The target is GrlR, a negative regulator of the type III secretion system.

Target sequence: MTIRNGLYHIRIEMLDAVQGGNQGVMVLRDGTMRGGDSFFFAYGSYTSADGKWKGELTNEEHSPSFDERPVWGRKVVTIGFSGTYTDDTAYGEGIALAGKQSIRFKGNLRLLVPD

Starting minibinder sequence: GSFTIVEAIKVRPEKVTEEVLERALREGKEYLGESDKKYVVILIKDDPDPEENPDGTKAYFHVTKTLEDAKEVAKEFLEAPFKGVNGVIILEKN

The predicted pose of the binder on its target:
Amino acid sequence: MTIRNGLYHIRIEMLDAVQGGNQGVMVLRDGTMRGGDSFFFAYGSYTSADGKWKGELTNEEHSPSFDERPVWGRKVVTIGFSGTYTDDTAYGEGIALAGKQSIRFKGNLRLLVPD
Amino acid sequence: GSFTIVEAIKVRPEKVTEEVLERALREGKEYLGESDKKYVVILIKDDPDPEENPDGTKAYFHVTKTLEDAKEVAKEFLEAPFKGVNGVIILEKN
Repeated sequence: MTIRNGLYHIRIEMLDAVQGGNQGVMVLRDGTMRGGDSFFFAYGSYTSADGKWKGELTNEEHSPSFDERPVWGRKVVTIGFSGTYTDDTAYGEGIALAGKQSIRFKGNLRLLVPD
Repeated sequence: GSFTIVEAIKVRPEKVTEEVLERALREGKEYLGESDKKYVVILIKDDPDPEENPDGTKAYFHVTKTLEDAKEVAKEFLEAPFKGVNGVIILEKN
């Protein structure tokens, strides 16, 4: 059993006393990820089996944020994650690489529209 | 101040040449020296944007207060499914 294809809501929480978070949408389809929010777009890949998934994602700024501070502090971020999933949710945790900094995070996905 | 390499983990010698290593250590010492923390964990990996990094590699840094936290971060760097991981190094500021 692999993670279901579809459109997901995603919410990110940053760790290590880094304040902030972000919400957006993400399409998961056959090992590819595509998504974004008001300021960033994301693309990447994943593998999944037996309730576990892992992947790598690139997150790039497409529009300047209104508060003058990008969510990750940089325009391009490389993200590595792993976690678990159910029929209609997924959980991931991992590391975002932004500039010279690494930031630990947790992410939660909820299926909105199945393929 | 002075710095000690506490640990070097899965450093690929064909990717982490002397020049790459010297640059990563220099940048890591600078990053750690600008913080109030005692340890920096250095991740050396292939860079997905070769136009910004013509050598094809880049270092990333995470500072911690204790060696135990540094070792946990190093473990997380190695367990995260990043492509092109070439090594992890922990430096201590003395």

Every structure here, and every shift in binding, is a computed prediction and not a measurement.

## Design 1: Along strand 3

Q: The starting binder is our first reference, the design to beat. What does Lys58Arg/Tyr60Trp/Phe61Ile do to it?

A: It is predicted to bind worse, so the reference stays. Arg58 keeps the hydrogen bond to the target's Gly99 backbone but brings its positive charge near target Arg74. Ile61 preserves backbone pairing with target Lys100 and Ser102, yet loses the packing against Lys100. Trp60 still covers target Leu97 and adds a bond to Gly99. Repulsion and lost packing are both plausible causes.

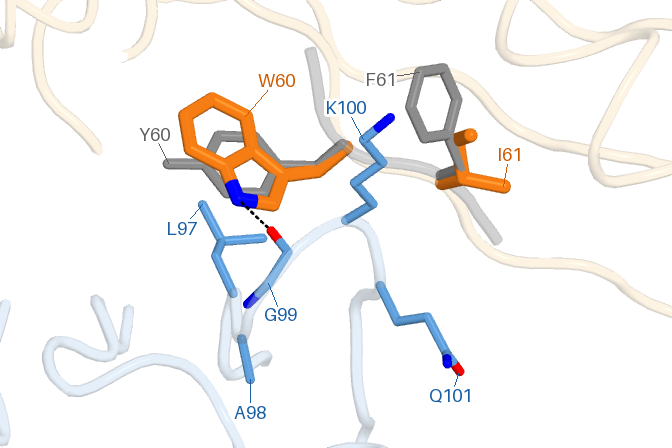
Tyr60Trp/Phe61Ile, with old side chains in gray, new ones in orange, and target Leu97 through Gln101 in blue. In every panel, a dashed line is a polar contact in that particular model; a bond that most other predictions lack is treated as absent in the text.

## Design 2: Lysine in helix 2

Q: How does Phe77Lys fare, trading a ring for a charge?

A: This is a predicted loss. Phe77 rests against target Ile95 and Ser102. Lysine hydrogen-bonds to Ser102 but leaves Ile95, and the binder's His62 loses its hold on that serine's side chain. The new bond apparently cannot repay these losses.

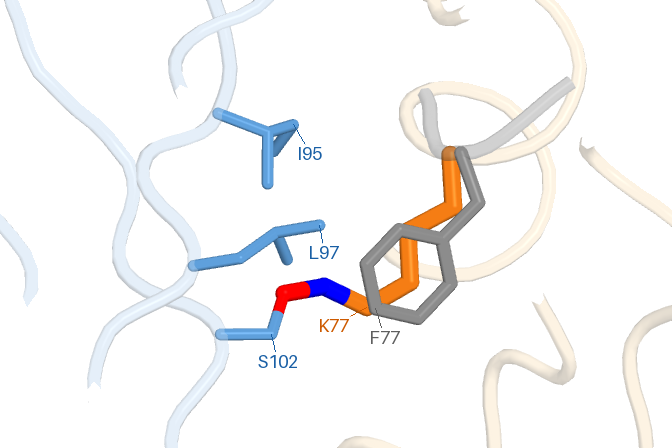
Phe77Lys beside target Ile95, Leu97 and Ser102.

## Design 3: Lysine in the loop

Q: What about the same swap in the loop after helix 2, Phe82Lys?

A: By the model, this design is less likely to bind. Phe82 spreads across target Glu56, Thr78, Ile79, Gly80, Ile95 and Leu97. Lysine retains only Gly80 and Ile95, adding a hydrogen bond to the latter's backbone. A broad ring probably covers this largely nonpolar surface better than a thin, charged chain.

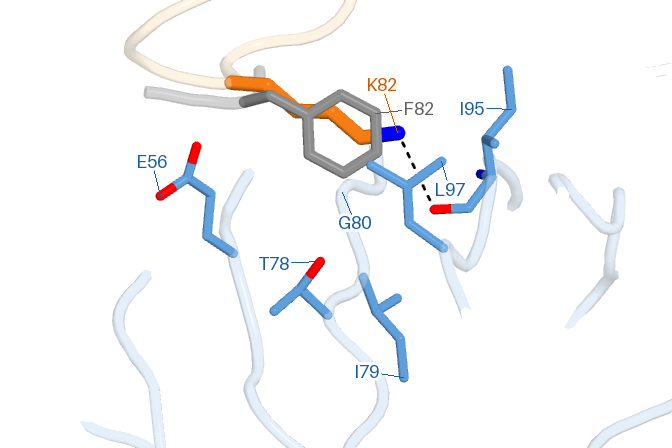
Phe82Lys with target Thr78, Gly80, Ile95 and Leu97.

## Design 4: Arginine and tyrosine

Q: What follows from His62Arg/Phe82Tyr, in strand 3 and the loop?

A: The pair is computed to be unfavorable. Tyr82 keeps most of the ring's contacts and bonds to the backbone of target Ile95. Arg62 still bonds to target Ser102, but sits near the like charge of target Arg104, whose salt bridge to binder Glu76 disappears. Repulsion may matter, as may the cost of burying a hydroxyl.

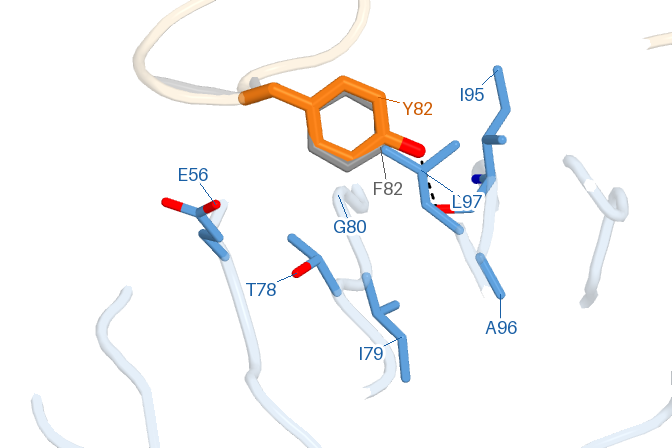
Phe82Tyr near target Thr78, Gly80, Ile95 and Leu97.

## Design 5: Helix, strand and loop

Q: How does Tyr31Arg/Phe61Val/Phe82Tyr compare with the reference?

A: It brings a large predicted loss. In the reference, Tyr31 of helix 1 only grazes target Lys100 and Gln101, while Phe61 and Phe82 sit firmly in the interface. The altered binder cannot be placed reliably on the target, so there are no new contacts to explain the result.

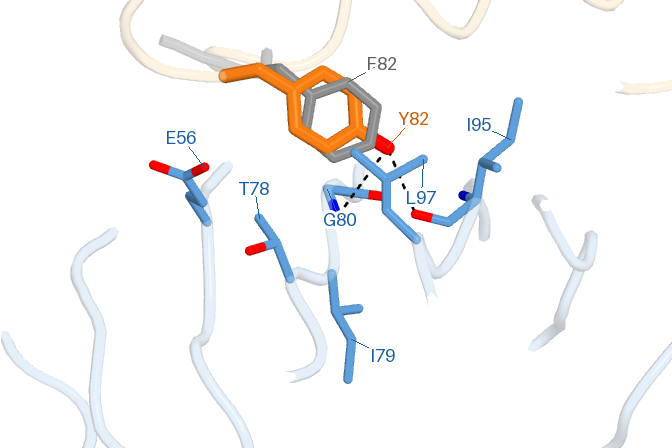
The Phe82Tyr site with target Glu56, Thr78, Ile95 and Leu97.

## Design 6: Asparagine and valine

Q: Does Lys58Asn/Pro81Val, in strand 3 and the loop, shift the balance?

A: Predicted binding is about the same, and the reference stands. Asn58 bonds to target Lys100 in place of Gly99. Val81 keeps target Lys54 and Gly55 but lets go of Gly80 and Phe81. A salt bridge forms between binder Glu27 and target Lys100 as another breaks between binder Glu76 and target Arg104, so the trades may cancel.

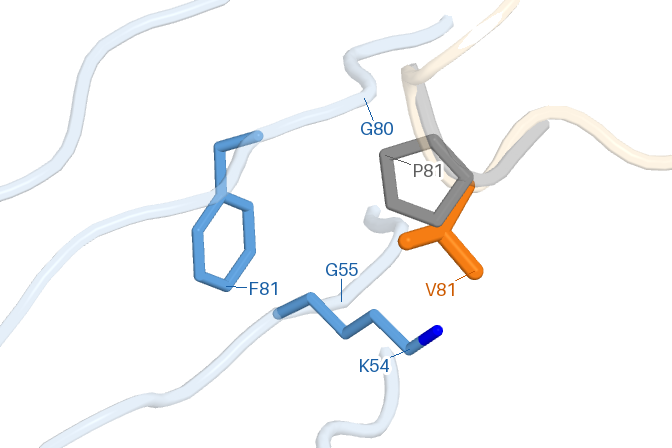
Pro81Val beside target Lys54, Gly55, Gly80 and Phe81.

## Design 7: Position 83

Q: What happens when Lys83Asn removes a charge from the loop?

A: The change is computed to be neutral and is not kept. Both residues lie against target Glu56 and bond to it through their backbone. Asparagine adds a further hydrogen bond, which may be worth little more than the bonds to water it replaces.

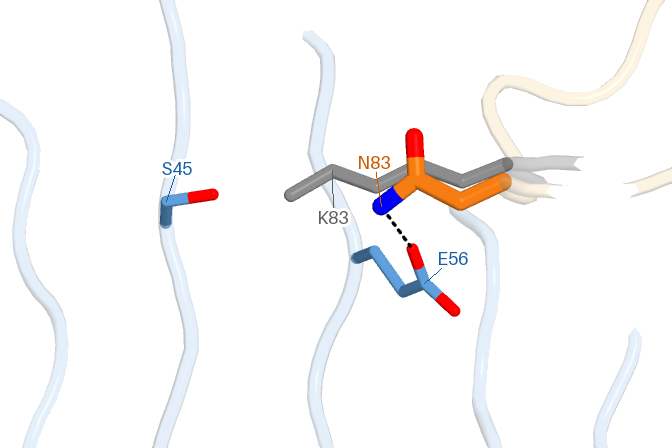
Lys83Asn with target Ser45 and Glu56.

## Design 8: Alanine in strand 2

Q: And if Lys45Ala trims a long side chain to a methyl group?

A: The model makes binding less likely. Lys45 leans on target Leu97, whereas alanine has no lasting contact. The backbone bond from binder Lys83 to target Glu56 also goes. Lysine's hydrocarbon stem seems to be useful here as a packing surface.

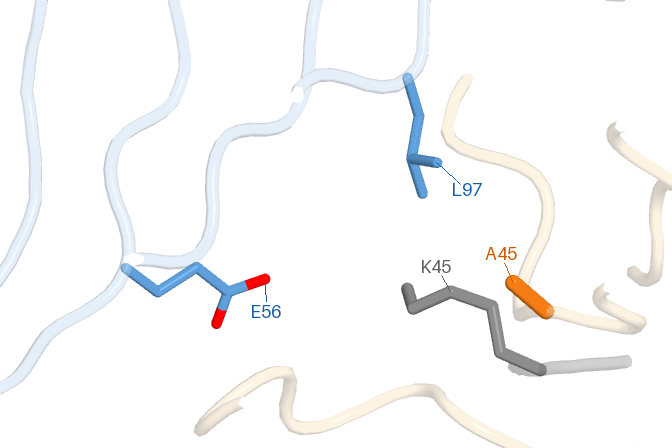
Lys45Ala near target Glu56 and Leu97.

## Design 9: Threonine in strand 3

Q: What does His62Thr, one polar residue for another, bring?

A: It brings a predicted loss. His62 lies against target Ser102 and bonds to both its side chain and its backbone. Threonine keeps only the side-chain bond, which suggests that reach and shape matter as well as polarity.

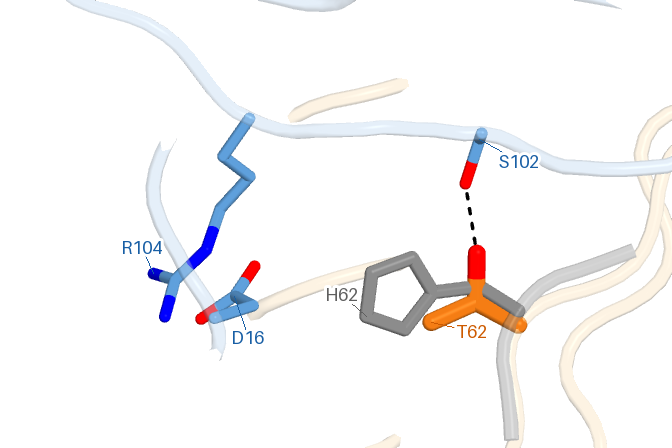
His62Thr with target Asp16, Ser102 and Arg104.

## Design 10: Polar replacements

Q: Where does Lys45Arg/Phe77Asp/Ala80Ser, spanning strand 2, helix 2 and the loop, leave us?

A: Modelled binding hardly moves, so the starting binder remains the reference. Asp77 only brushes target Ile95 and Ser102, and Ser80, like alanine, makes little contact. Arg45 exchanges packing on target Leu97 for a salt bridge with Glu56. That bridge may offset the missing ring, though the changes are not tested separately.

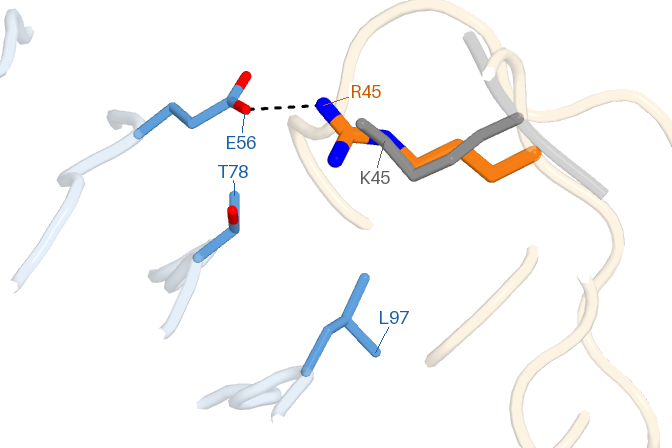
Lys45Arg beside target Glu56, Thr78 and Leu97.

## Design 11: Neighbors in helix 2

Q: What is the effect of Glu76Met/Phe77Leu?

A: This design is predicted to bind better and becomes the reference. Glu76's salt bridge with target Arg104 gives way to methionine lying across target Glu93, Gly94, Ile95 and Arg104. Leu77 keeps a nonpolar contact with Ile95, though not with Ser102. Wider coverage around Ile95 plausibly outweighs the lost bridge, but the credit belongs to the pair.

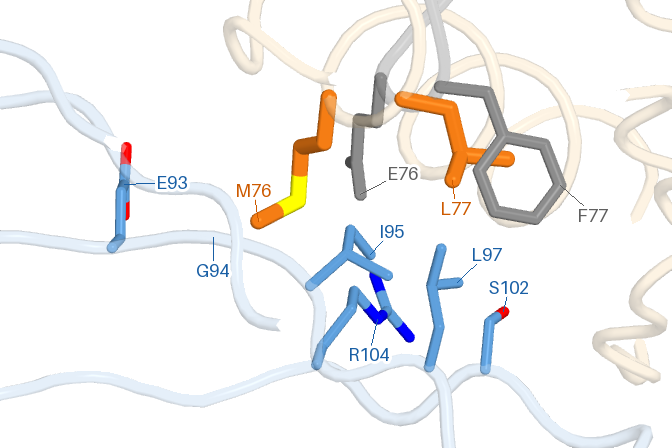
Glu76Met/Phe77Leu with target Glu93, Gly94, Ile95 and Arg104.

## Design 12: Moving the rings

Q: How does the new reference take Tyr31Thr/Leu43Phe/Phe82Leu?

A: The combination is computed to be unfavorable. Thr31 is out of contact, and Phe43 in strand 2 meets target Leu97 just as leucine does. Leu82 touches target Glu56 and Gly80 but gives up Thr78, Ile79, Ile95 and Leu97. The likeliest reading is that being nonpolar is not enough at binder position 82.

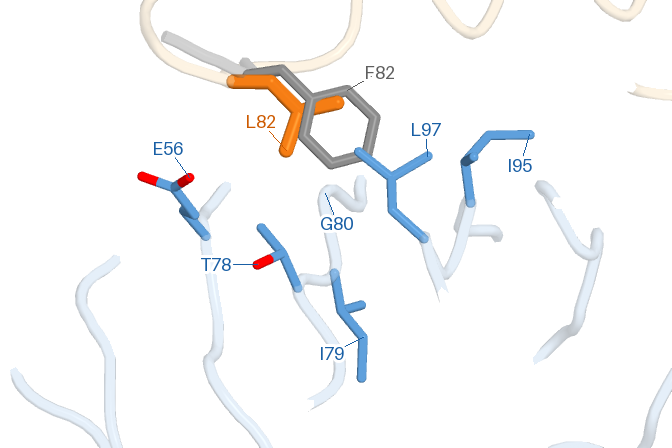
Phe82Leu near target Glu56, Gly80, Ile95 and Leu97.

## Design 13: Leucine in strand 1

Q: What does Glu7Leu, replacing an acid with a hydrocarbon, do?

A: Predicted binding is essentially unchanged, and the change is dropped. Neither residue makes lasting contact with the target, so the added nonpolar surface presumably has nothing there to cover.

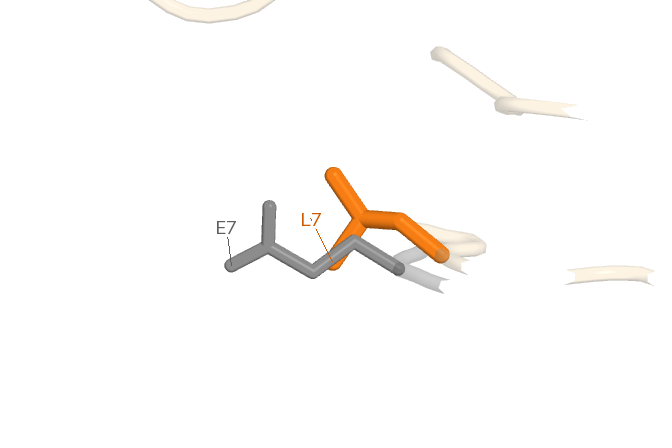
Glu7Leu, with no target residue near enough to draw.

## Design 14: Proline, serine and arginine

Q: What should we expect from Tyr31Pro/Glu72Ser/Phe82Arg, in the helices and the loop?

A: Binding is predicted to be worse. Ser72 loses the salt bridge that Glu72 makes with target Arg104 in this reference. Arg82 still touches target Leu97, but replaces the ring's other packing with hydrogen bonds to Thr78 and the Ile95 backbone. Pro31 has no steady contact and could strain helix 1. Any of these may contribute.

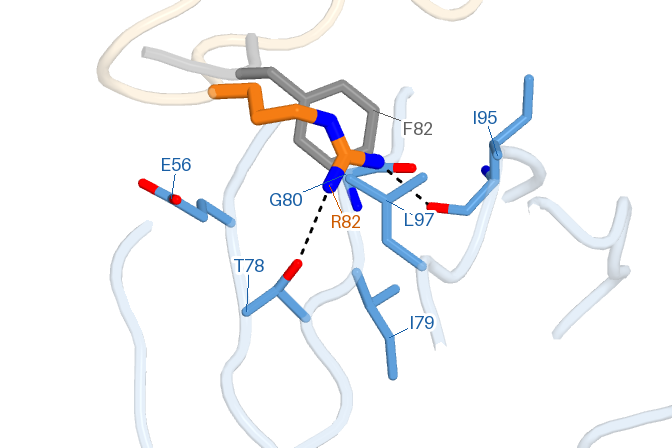
Phe82Arg with target Thr78, Ile95 and Leu97.

## Design 15: Positions 60, 65 and 87

Q: How does Tyr60Trp/Lys65Glu/Gly87Ala turn out?

A: It is a predicted gain, and all three changes enter the reference. Like tyrosine, Trp60 lies on target Leu97 and Lys100, but it hydrogen-bonds to the Gly99 backbone where tyrosine only packs. Tryptophan suits such a spot, offering a broad ring with an NH donor. Glu65 in a loop and Ala87 in strand 4 make no steady target contact, though they could affect the fold. Trp60 also appears in the unfavorable Design 1, so its company matters.

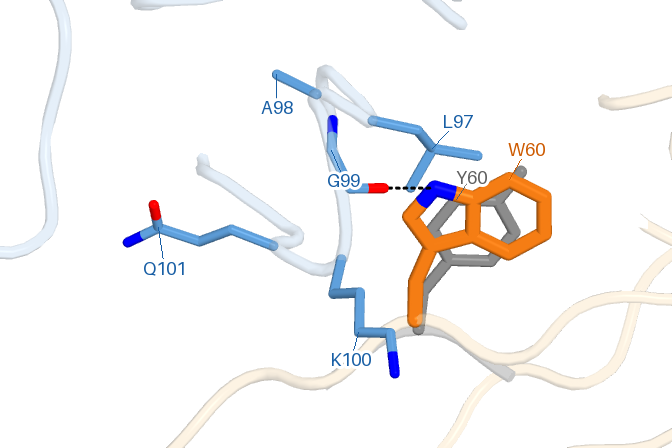
Tyr60Trp beside target Leu97, Gly99 and Lys100.

## Design 16: Strand 3 and helix 2

Q: What comes of Trp60Tyr/His62Arg/Val73Leu?

A: By the model, the design is far less likely to bind. Tyr60 gives up the bond to target Gly99. In this reference, His62 bonds to target Asp16 and Ser102 and reaches Ile103 and Arg104. Arginine gains a bond to Gln101 but loses the Asp16 bond and that reach. Leu73 loses valine's contact with target Arg104, and the salt bridges to it from binder Asp69 and Glu72 vanish. Disruption around Arg104 probably accounts for much of the loss.

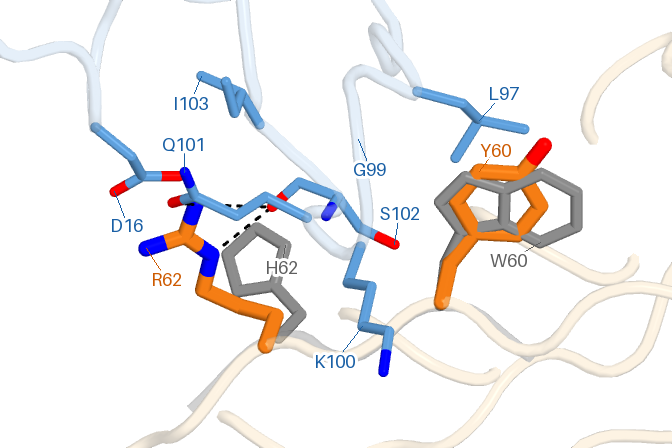
Trp60Tyr/His62Arg with target Asp16, Gly99, Gln101 and Ser102.

## Design 17: Tryptophan and lysine

Q: Ala59Trp/Leu77Lys adds bulk to strand 3 and charge to helix 2. With what result?

A: The pair is computed to be strongly unfavorable. Lys77 still touches target Ile95 and adds a bond to Ser102. Trp59, like alanine, has no steady target contact, yet binder Lys45, Lys58 and Phe61 lose contacts with target Leu97, Gly99 and Lys100, respectively. The bulky ring may displace the binder's sheet, and Design 2 already casts doubt on lysine at 77.

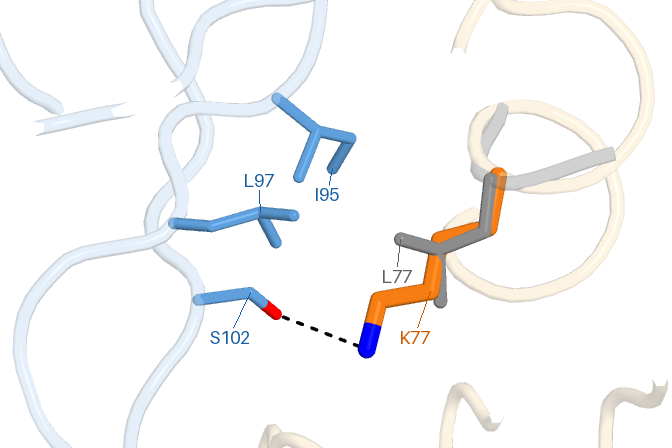
Leu77Lys near target Ile95, Leu97 and Ser102.

## Design 18: Leucine in the loop

Q: What happens when Ala80Leu lengthens a small side chain?

A: The design is more likely to bind, by the model, and takes over as the reference. Alanine touches only target Gly80, while leucine also reaches target Phe81, Ser82, Gly94 and Ile95. Binder Lys83 also regains its backbone bond to target Glu56. This lone change earns the credit, probably because leucine fills the room left above the target's glycines.

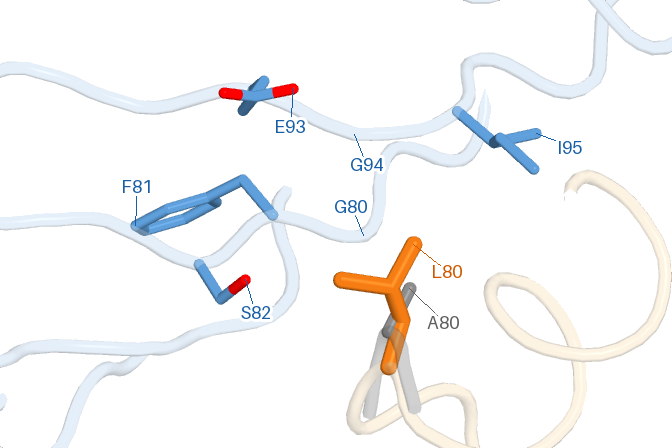
Ala80Leu with target Gly80, Phe81, Ser82, Gly94 and Ile95.

## Design 19: Positions 31, 80 and 82

Q: Tyr31Asn/Leu80Trp/Phe82Asn alters helix 1 and moves the loop's aromatic ring. How does it fare?

A: It is predicted to bind far worse and is not kept. Trp80 takes over Phe82's patch on target Thr78, Ile79, Gly80, Ile95 and Leu97, abandoning target Phe81, Ser82 and Gly94. Asn82 meets only target Glu56, binder Lys83 loses its bond there, and Asn31 is out of contact. Despite new salt bridges elsewhere, one large ring seems unable to replace leucine and phenylalanine together.

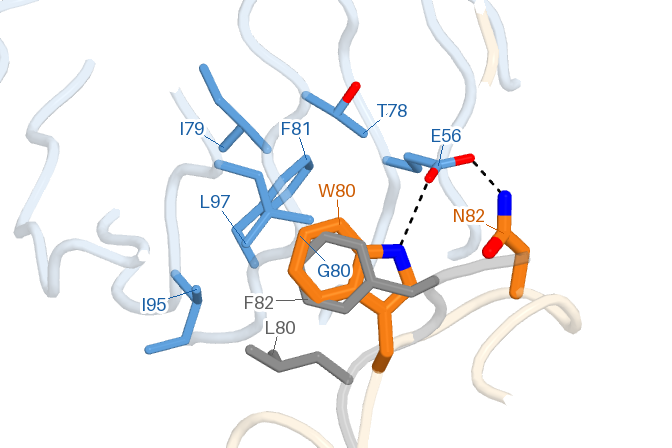
Leu80Trp/Phe82Asn beside target Glu56, Thr78, Gly80, Ile95 and Leu97.

## What GrlR wants from a binder

The best overall is Design 18, which carries Tyr60Trp/Lys65Glu/Glu76Met/Phe77Leu/Ala80Leu/Gly87Ala and is predicted to bind far better than the start, with a confidently modelled interface.

Final sequence: GSFTIVEAIKVRPEKVTEEVLERALREGKEYLGESDKKYVVILIKDDPDPEENPDGTKAWFHVTETLEDAKEVAKMLLELPFKGVNAVIILEKN

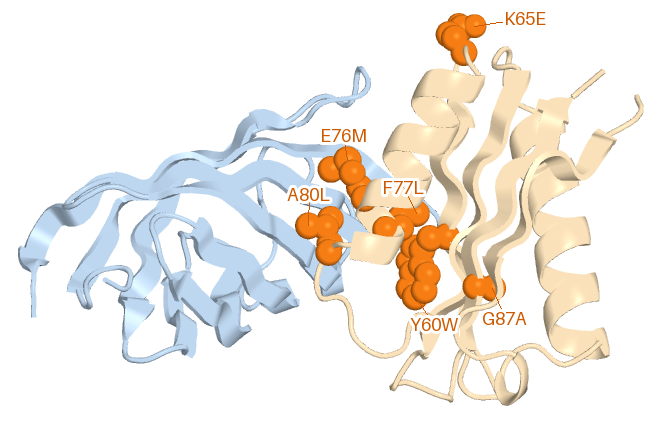
The final complex, with the target in pale blue, the binder in pale orange, and side chains that differ from the start as orange spheres.

The predictions favor broad nonpolar coverage of the target's sheet around Gly80, Gly94, Ile95 and Leu97. On the binder, that means phenylalanine at 82, leucine at 80, and the Met76 and Leu77 pair, with Leu43 and the long side chain of Lys45 alongside. Every design that replaces Phe82 is predicted to bind worse.

They also favor keeping binder strand 3 paired with target Lys100 and Ser102 through the backbone of Phe61. On either side sit rings that both pack and hydrogen-bond: Trp60, favored as part of a group of changes, and His62. At the rim, binder Asp69, Val73 and Met76 surround target Arg104, while binder position 83 holds target Glu56 by its backbone and accepts lysine or asparagine.

The predictions argue against lysine at binder positions 77 or 82, alanine at 45 and threonine at 62. Less directly, since these come with other changes, they argue against arginine at 58 or 62, near the target's own arginines, and against bulk at 59. On this surface, a new hydrogen bond is seldom predicted to make up for lost packing.